User: How does this nanobody sit on its target, a putative calpain-like protein from Trypanosoma?

Target: MGCIQSTVSYKNGQPNFKGATEVHSMFNGLLFRLSDTKNKRWAFYNDSPCYTIHVAILFDFDTQILPLGSTTAFRIDEPRPGREGDRGKYLAEVDVPPLSTELFVEGEVTQWNVDTLEARTAGSEEQYRL

Starting nanobody: QVQLQESGGGLVQAGGSLRLSCTTSGFTFSTALLSWFRQAPGEEREFVGRINGYFGNTRYADSVKGRFTISRDNAKNTFYLQMNSLKTEDTAVYYCAAKLPLEDYDYWGQGTQVTVSS

Here is the predicted structure of the unmutated complex.
């Protein structure tokens, strides 16, 4: 069991997610994954003042999750070229506006990894990608 | 106003088949985890299987794998338990249940008796 404990200092705002028991800094300090381990619930907080952050998380095939809020999710039946190992896994995605907290998923998570993190501005073509 | 109601229970000979139905109302079927449980006299309630209403994938207890199959009909807000190769140890009251996101408790049907005779 790996729990990444970090001392978190938010630069611009505060998350709105009661019950968080773990907080993990991501995306060079712009994004925070909030976990309520009692209720098996995830949320993301975006501490940037002007970027919307698109988050995509890839969950292993034996994960049992439901998307929350504005999260969309699907099972990968036809993986992207060069990504054939993703077949049968679940991809969940959410856009997190500046200084906002978005509910993500609820349920039993097994293994997972970040698929995509992108910062976007309104009316701009600029973006960052991991 | 969340309601679940089982049907299709009865008496069946060992080796036979039976199909249970769970008709639901009062919630969005495709956003829930939909489960079957069973309880024999003097025993604790036992998980049988589940279908994820959003993804459609299933999971089964080891004791029923290969014999029981869960399916759904989203248009009818109904999910099913097909029980094949029944054994006397499958005798129990069968319950359907729904777990809705962001809620602290499950919703349950009243149960239907399945009796497998030798």
């Amino acid at each position: 069991m790996g729990c990444i404990q970090s001392t978190v200092s938010y630069k611009n705002g505060q998350p709105n997610f009661k019950g968080a028991t773990e907080v993990h800094s991501m995306f060079n300090g712009l994004l925070f994954r909030l976990s309520d381990t009692k209720n098996k619930r995830w949320a993301f907080y975006n501490d940037s003042p002007c970027y919307t952050i698109h988050v995509a998380i890839l969950f292993d095939f034996d994960t049992q999750i439901l998307p929350l809020g504005s999260t969309t999710a699907f099972r990968i039946d036809e993986p992207r070229p060069g990504r054939e190992g993703d077949r049968g896994k679940y991809l969940a995605e959410v856009d997190v506006p500046p200084l906002s907290t978005e509910l993500f998923v609820e349920g039993e998570v097994t293994q997972w990894n970040v698929d995509t993190l992108e910062a976007r501005t309104a009316g701009s073509e600029e973006q960052y990608r991991l | 106003q969340v309601q679940l109601q089982e049907s299709g229970g009865g008496l069946v000979q060992a080796g036979g088949s039976l199909r249970l139905s769970c008709t639901t109302s009062g919630f969005t079927f495709s956003t829930a985890l939909l489960s079957w449980f069973r309880q024999a006299p003097g025993e604790e309630r036992e998980f049988v299987g589940r279908i994820n209403g959003y993804f459609g994938n299933t999971r089964y207890a080891d004791s029923v794998k290969g014999r029981f199959t869960i399916s759904r009909d989203n248009a009818k807000n109904t999910f099913y338990l097909q029980m094949n190769s029944l054994k006397t140890e499958d005798t129990a009251v069968y319950y359907c249940a729904a777990k809705l996101p962001l809620e602290d408790y499950d919703y349950w049907g009243q149960g239907t008796q399945v009796t497998v005779s030798s």

Model: Numbering each chain sequentially, Leu33 in CDR1 rests against target Leu66. In CDR2, Tyr54 and Phe55 cover a patch around target Ala73, while Asn52, Asn57 and Arg59 supply hydrogen bonds. In CDR3, Lys99 pairs with target Glu106, and Pro101 and Leu102 lie against target leucines. All structures and binding effects here are computed, and would need testing by experiment.

User: What does L102G do?

Model: L102G is predicted to be harmful. Leu102 nestles against target Arg41, Leu68 and Leu103. Glycine keeps the backbone hydrogen bond to target Glu106, and the loop gains polar contacts with target Arg41, but these apparently cannot replace the lost packing.

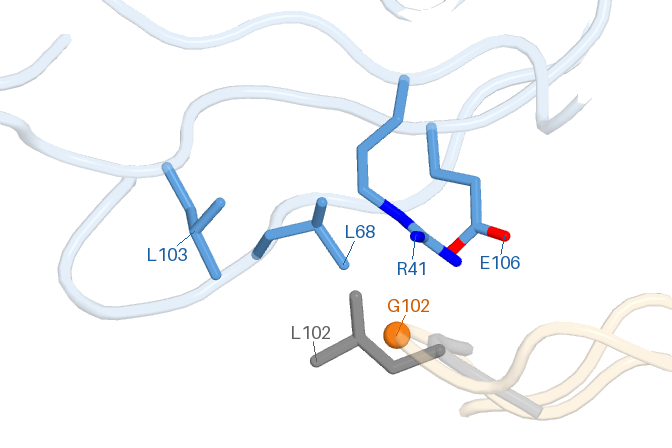
L102G, with the old side chain gray, the new residue orange, and target Arg41, Leu68, Leu103 and Glu106 blue. Throughout, dashed lines are the polar contacts of just the one model drawn; the text follows the consensus of the predictions, so the two can differ.

User: And R50H?

Model: R50H ranks higher and becomes the baseline. Arg50 in CDR2 only grazes target Gln64, whereas histidine lies against it and forms a hydrogen bond. That closer fit probably outweighs the loss of Leu33's packing against target Leu66.

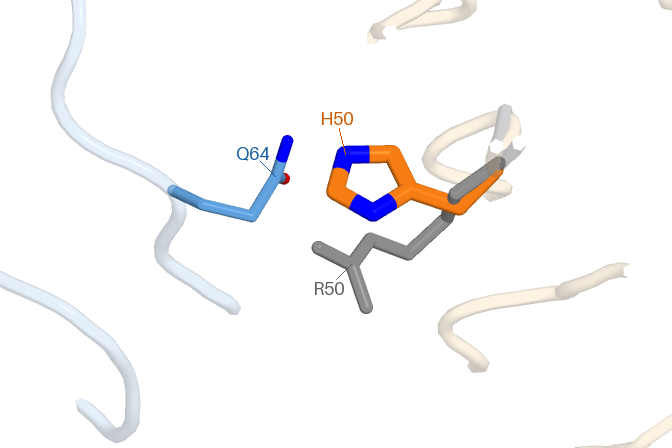
R50H beside target Gln64.

User: What about L33N with H50W?

Model: This mutant ranks far lower. In the baseline, Leu33 brushes target Gln64 and Leu66, and His50 bonds to that glutamine. The mutant has no reliable pose, so neither the added polarity nor the bulkier ring can be singled out.

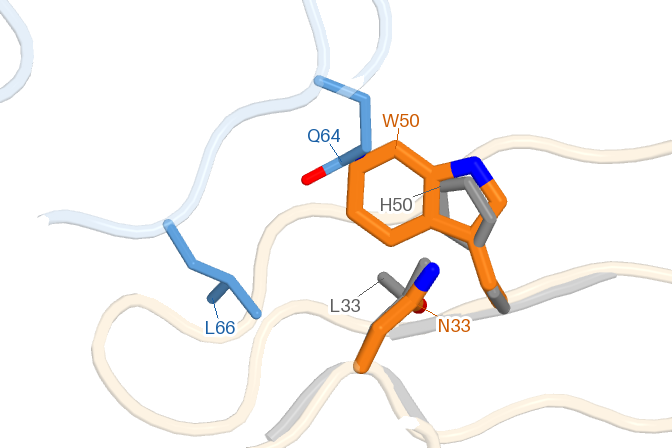
L33N and H50W laid onto the baseline pose, near target Gln64 and Leu66.

User: How do T31N and L33F fare together?

Model: The pair is predicted to be helpful, and both join the baseline. Two light CDR1 contacts become firmer as the pose shifts: Asn31 hydrogen-bonds to the backbone of target Pro67, and the broad Phe33 ring covers target Gln64, Ile65 and Leu66. Either mutation could contribute.

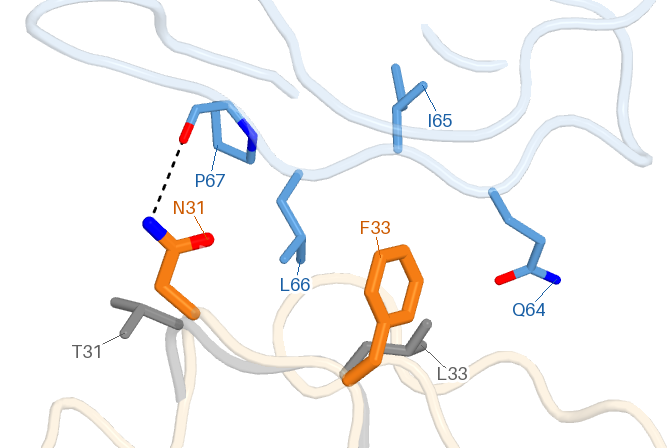
L33F and T31N with target Gln64, Ile65, Leu66 and Pro67.

User: And N31L with F33T?

Model: These are predicted to be very harmful. Leucine cannot make Asn31's side-chain hydrogen bond, and threonine offers much less surface than Phe33. Both losses are plausible causes, but the mutant cannot be placed with confidence.

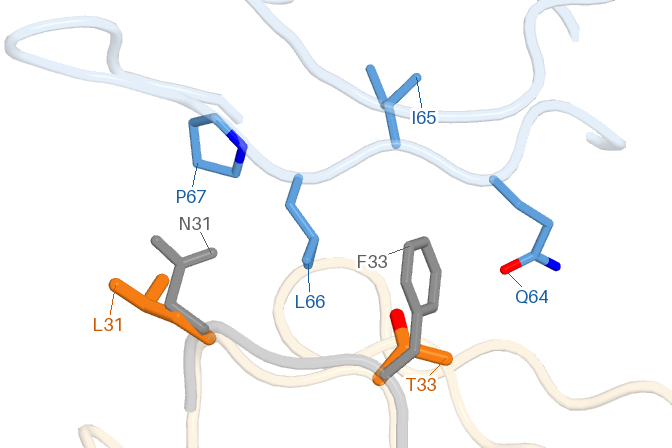
F33T and N31L laid onto the baseline pose, along target Gln64 to Pro67.

User: What happens with F55K?

Model: F55K ranks far lower. Phe55 sits among target Ile65, Ala73, Phe74 and Tyr90, and lysine leaves no dependable pose. A flexible, charged side chain probably suits this largely hydrophobic patch poorly.

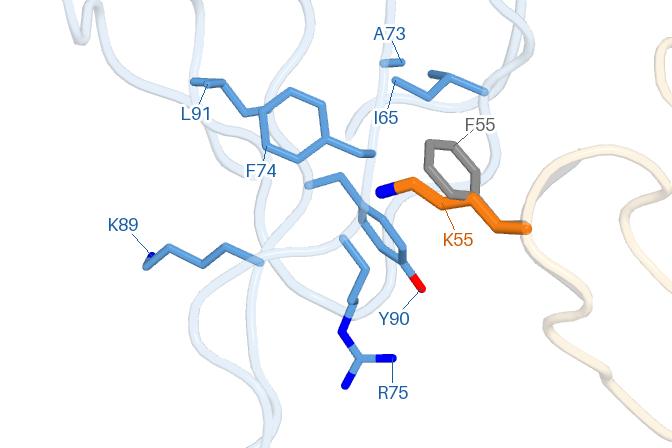
F55K laid onto the baseline pose, among target residues including Ile65, Ala73, Phe74 and Tyr90.

User: And N52G?

Model: The prediction is that N52G is very harmful. Asn52 hydrogen-bonds to the backbone of target Ile65, and with glycine the placement becomes uncertain. Losing that anchor, and perhaps loosening CDR2, could explain it.

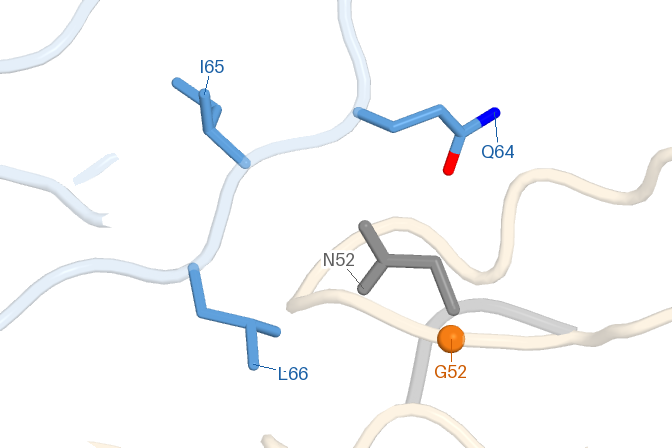
N52G laid onto the baseline pose, beside target Gln64, Ile65 and Leu66.

User: What about F33L with L102V?

Model: Together they rank far lower. The pose shifts, and neither smaller residue keeps a stable contact, so packing is lost around both target Leu66 and target Leu68. Staying hydrophobic seems insufficient, though the two effects cannot be separated here.

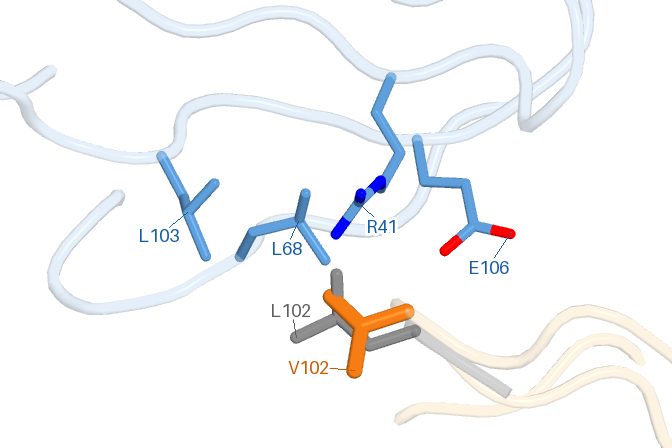
L102V with target Arg41, Leu68, Leu103 and Glu106.

User: How about Y54N with P101N?

Model: This pair is predicted to be very harmful. In the baseline, Tyr54 lies against target Pro67 and Ala73, and Pro101 against target Leu66. The mutant sits differently, with Asn54 just reaching target Ser70 and Thr72, and Asn101 skimming target Ala73 and Phe74. Losing two nonpolar contacts may undo the original fit.

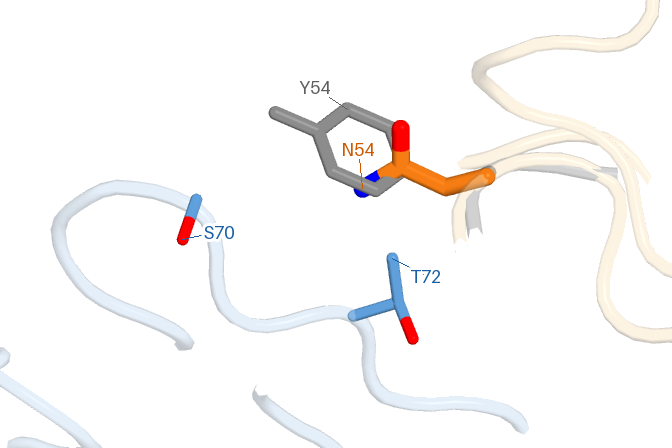
Y54N near target Ser70 and Thr72, with the old binder laid onto the new pose.

User: What does P101A do?

Model: P101A ranks higher and is carried forward. Proline's packing against target Leu66 gives way to light contacts with target Leu66, Leu68 and Glu106, while Lys99 ends up near the like-charged target Arg41. These contacts do not explain the gain.

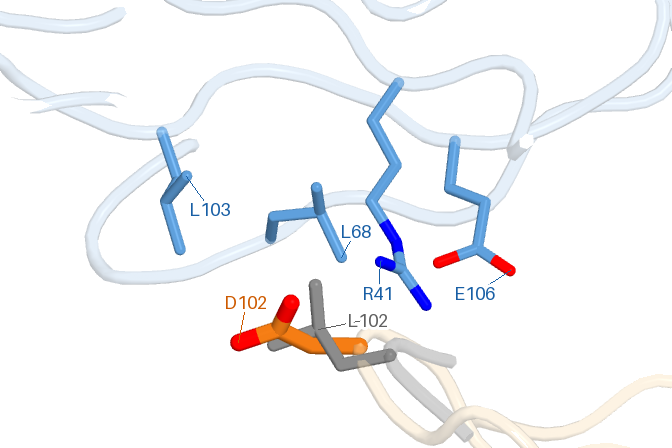
L102D with target Arg41, Leu68, Leu103 and Glu106.

User: And L102D, compared with the baseline that still has Pro101?

Model: L102D, which precedes P101A in the series, ranks lower and is not kept. Aspartate forms a salt bridge with target Arg41 and retains the backbone bond to target Glu106, but gives up leucine's packing. Arg59 also loses its bond to target Asp62. As with glycine, polar gains seem a poor trade here, so the new baseline pairs Ala101 with Leu102.

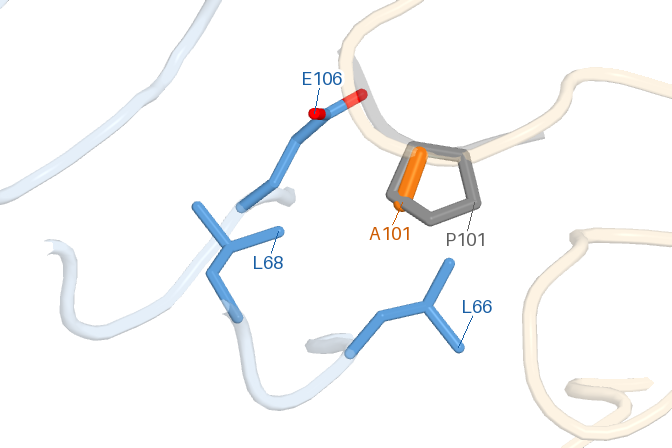
P101A with target Leu66, Leu68 and Glu106.

User: What about F33L alone?

Model: On its own, F33L ranks far lower. Phe33 now spans target Gln64, Ile65, Leu66 and Gly107, while leucine yields no trustworthy pose. This isolates position 33 and suggests that the current interface relies on the ring, even though the starting design accommodates leucine.

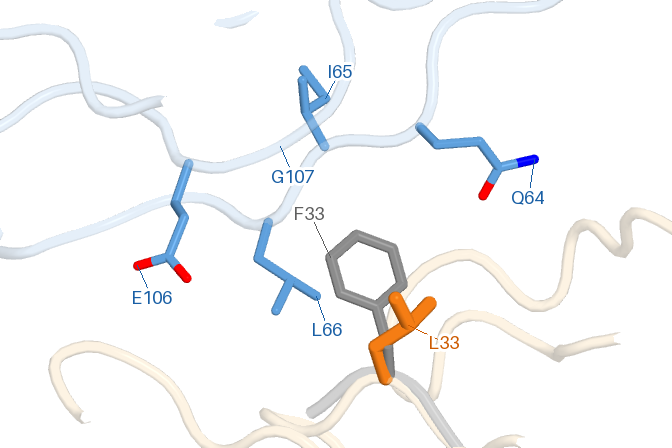
F33L laid onto the baseline pose, near target Gln64, Ile65, Leu66, Glu106 and Gly107.

User: And L100S?

Model: L100S is predicted to be very harmful. Leu100 in CDR3 hardly reaches target Glu106, and serine makes no lasting contact. However, Leu102 loses its packing against target Arg41, Leu68 and Leu103, and contacts gained by Asn31 and Ala101 do not compensate. Leu100 probably supports the loop's shape.

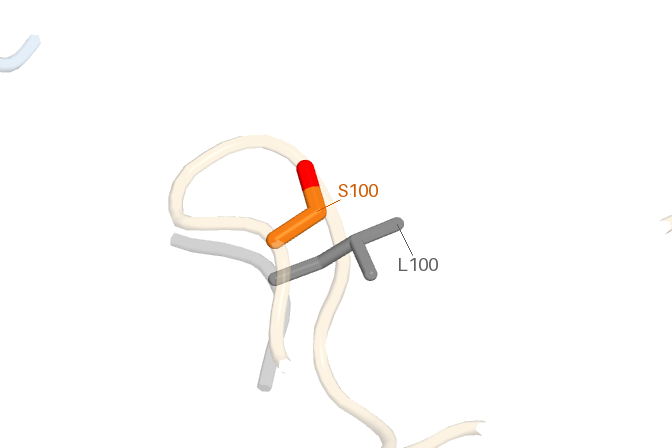
L100S, with no target residue close enough to draw.

User: How does A32M fare?

Model: It ranks lower. Alanine and methionine at this CDR1 position both just brush target Leu66, so the contacts leave the decline unexplained.

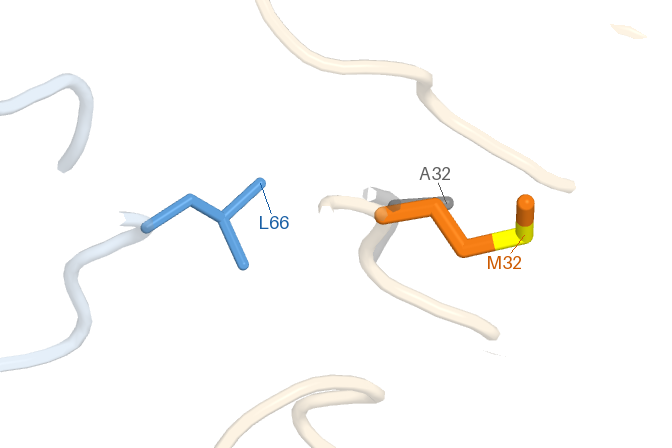
A32M beside target Leu66.

User: What about K99N?

Model: K99N ranks far lower. Lys99 forms a salt bridge with target Glu106, which the shorter, neutral asparagine scarcely reaches. That pairing appears to be worth more than any repulsion from nearby target Arg41.

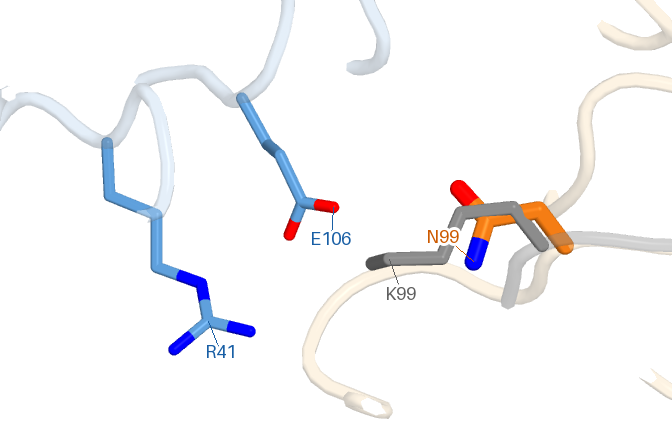
K99N with target Arg41 and Glu106.

User: And Y54F with D104Q?

Model: The pair is predicted to be harmless, ranking about level, and the baseline stays unchanged. Phe54 still rests on target Pro67 and Ala73 but loses the hydrogen bond to the latter's backbone. In CDR3, Gln104 gives up Asp104's salt bridge to target Arg41. Both polar contacts seem dispensable, at least in this combination.

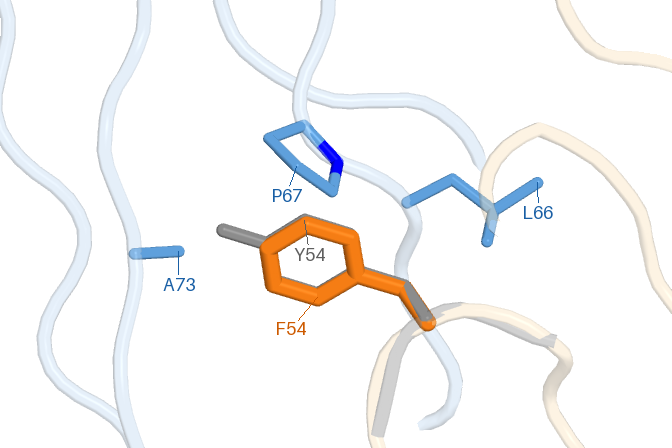
Y54F with target Leu66, Pro67 and Ala73.

User: What does N57F do?

Model: This mutation is predicted to be very harmful. Asn57 hydrogen-bonds to target Tyr90 and the backbone of target Thr63. Phenylalanine instead leans on target Arg75 and Tyr90, which apparently cannot substitute for those directional bonds.

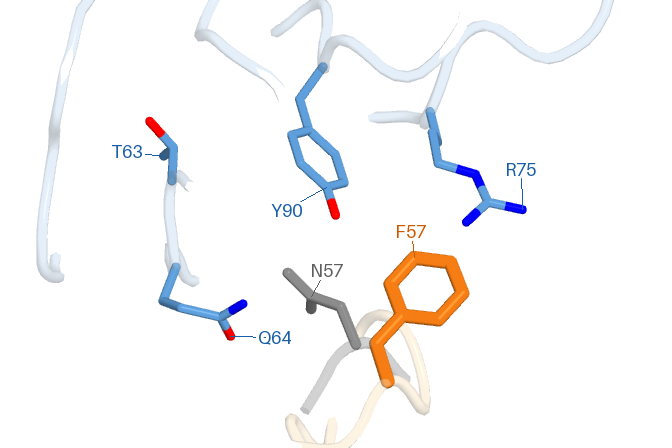
N57F with target Thr63, Gln64, Arg75 and Tyr90.

User: And Y54D?

Model: Y54D ranks far lower. Aspartate still meets target Pro67 but loses both packing and hydrogen bonding at target Ala73. Asn57 also loses its bond to target Thr63, although Asn31 and Arg59 gain contacts. Since phenylalanine is tolerated here, the ring is probably what matters.

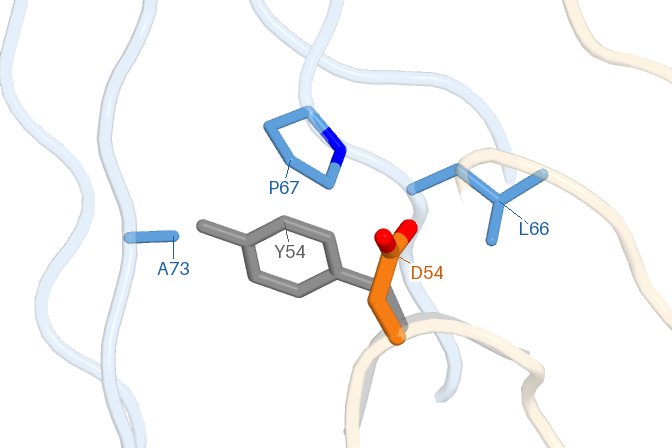
Y54D with target Leu66, Pro67 and Ala73.

User: Which design ranks highest overall?

Model: The one carrying T31N, L33F, R50H and P101A, which ranks far higher than the start and has a confidently predicted interface.

Final nanobody: QVQLQESGGGLVQAGGSLRLSCTTSGFTFSNAFLSWFRQAPGEEREFVGHINGYFGNTRYADSVKGRFTISRDNAKNTFYLQMNSLKTEDTAVYYCAAKLALEDYDYWGQGTQVTVSS

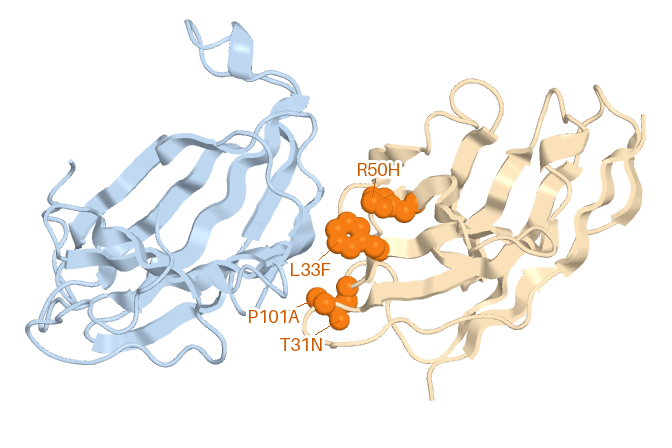
The final complex, with the target pale blue, the binder pale orange and side chains that differ from the start as orange spheres.

User: What does this target want from a binder?

Model: The predictions favor aromatic rings along its exposed strands: Phe33 over target Gln64 to Leu66, tyrosine or phenylalanine at binder position 54 against target Pro67 and Ala73, and Phe55 beside target Phe74 and Tyr90. Around them, they favor hydrogen-bonding side chains at His50, Asn52 and Asn57.

In CDR3, they favor a positive Lys99 facing target Glu106, Leu100 as a likely loop support, a small Ala101, and a hydrophobic Leu102 against target Leu68 and Leu103. They argue against shrinking the rings or replacing them with charges, adding bulk at binder positions 32 or 57, and trading Leu102's packing for polar contacts.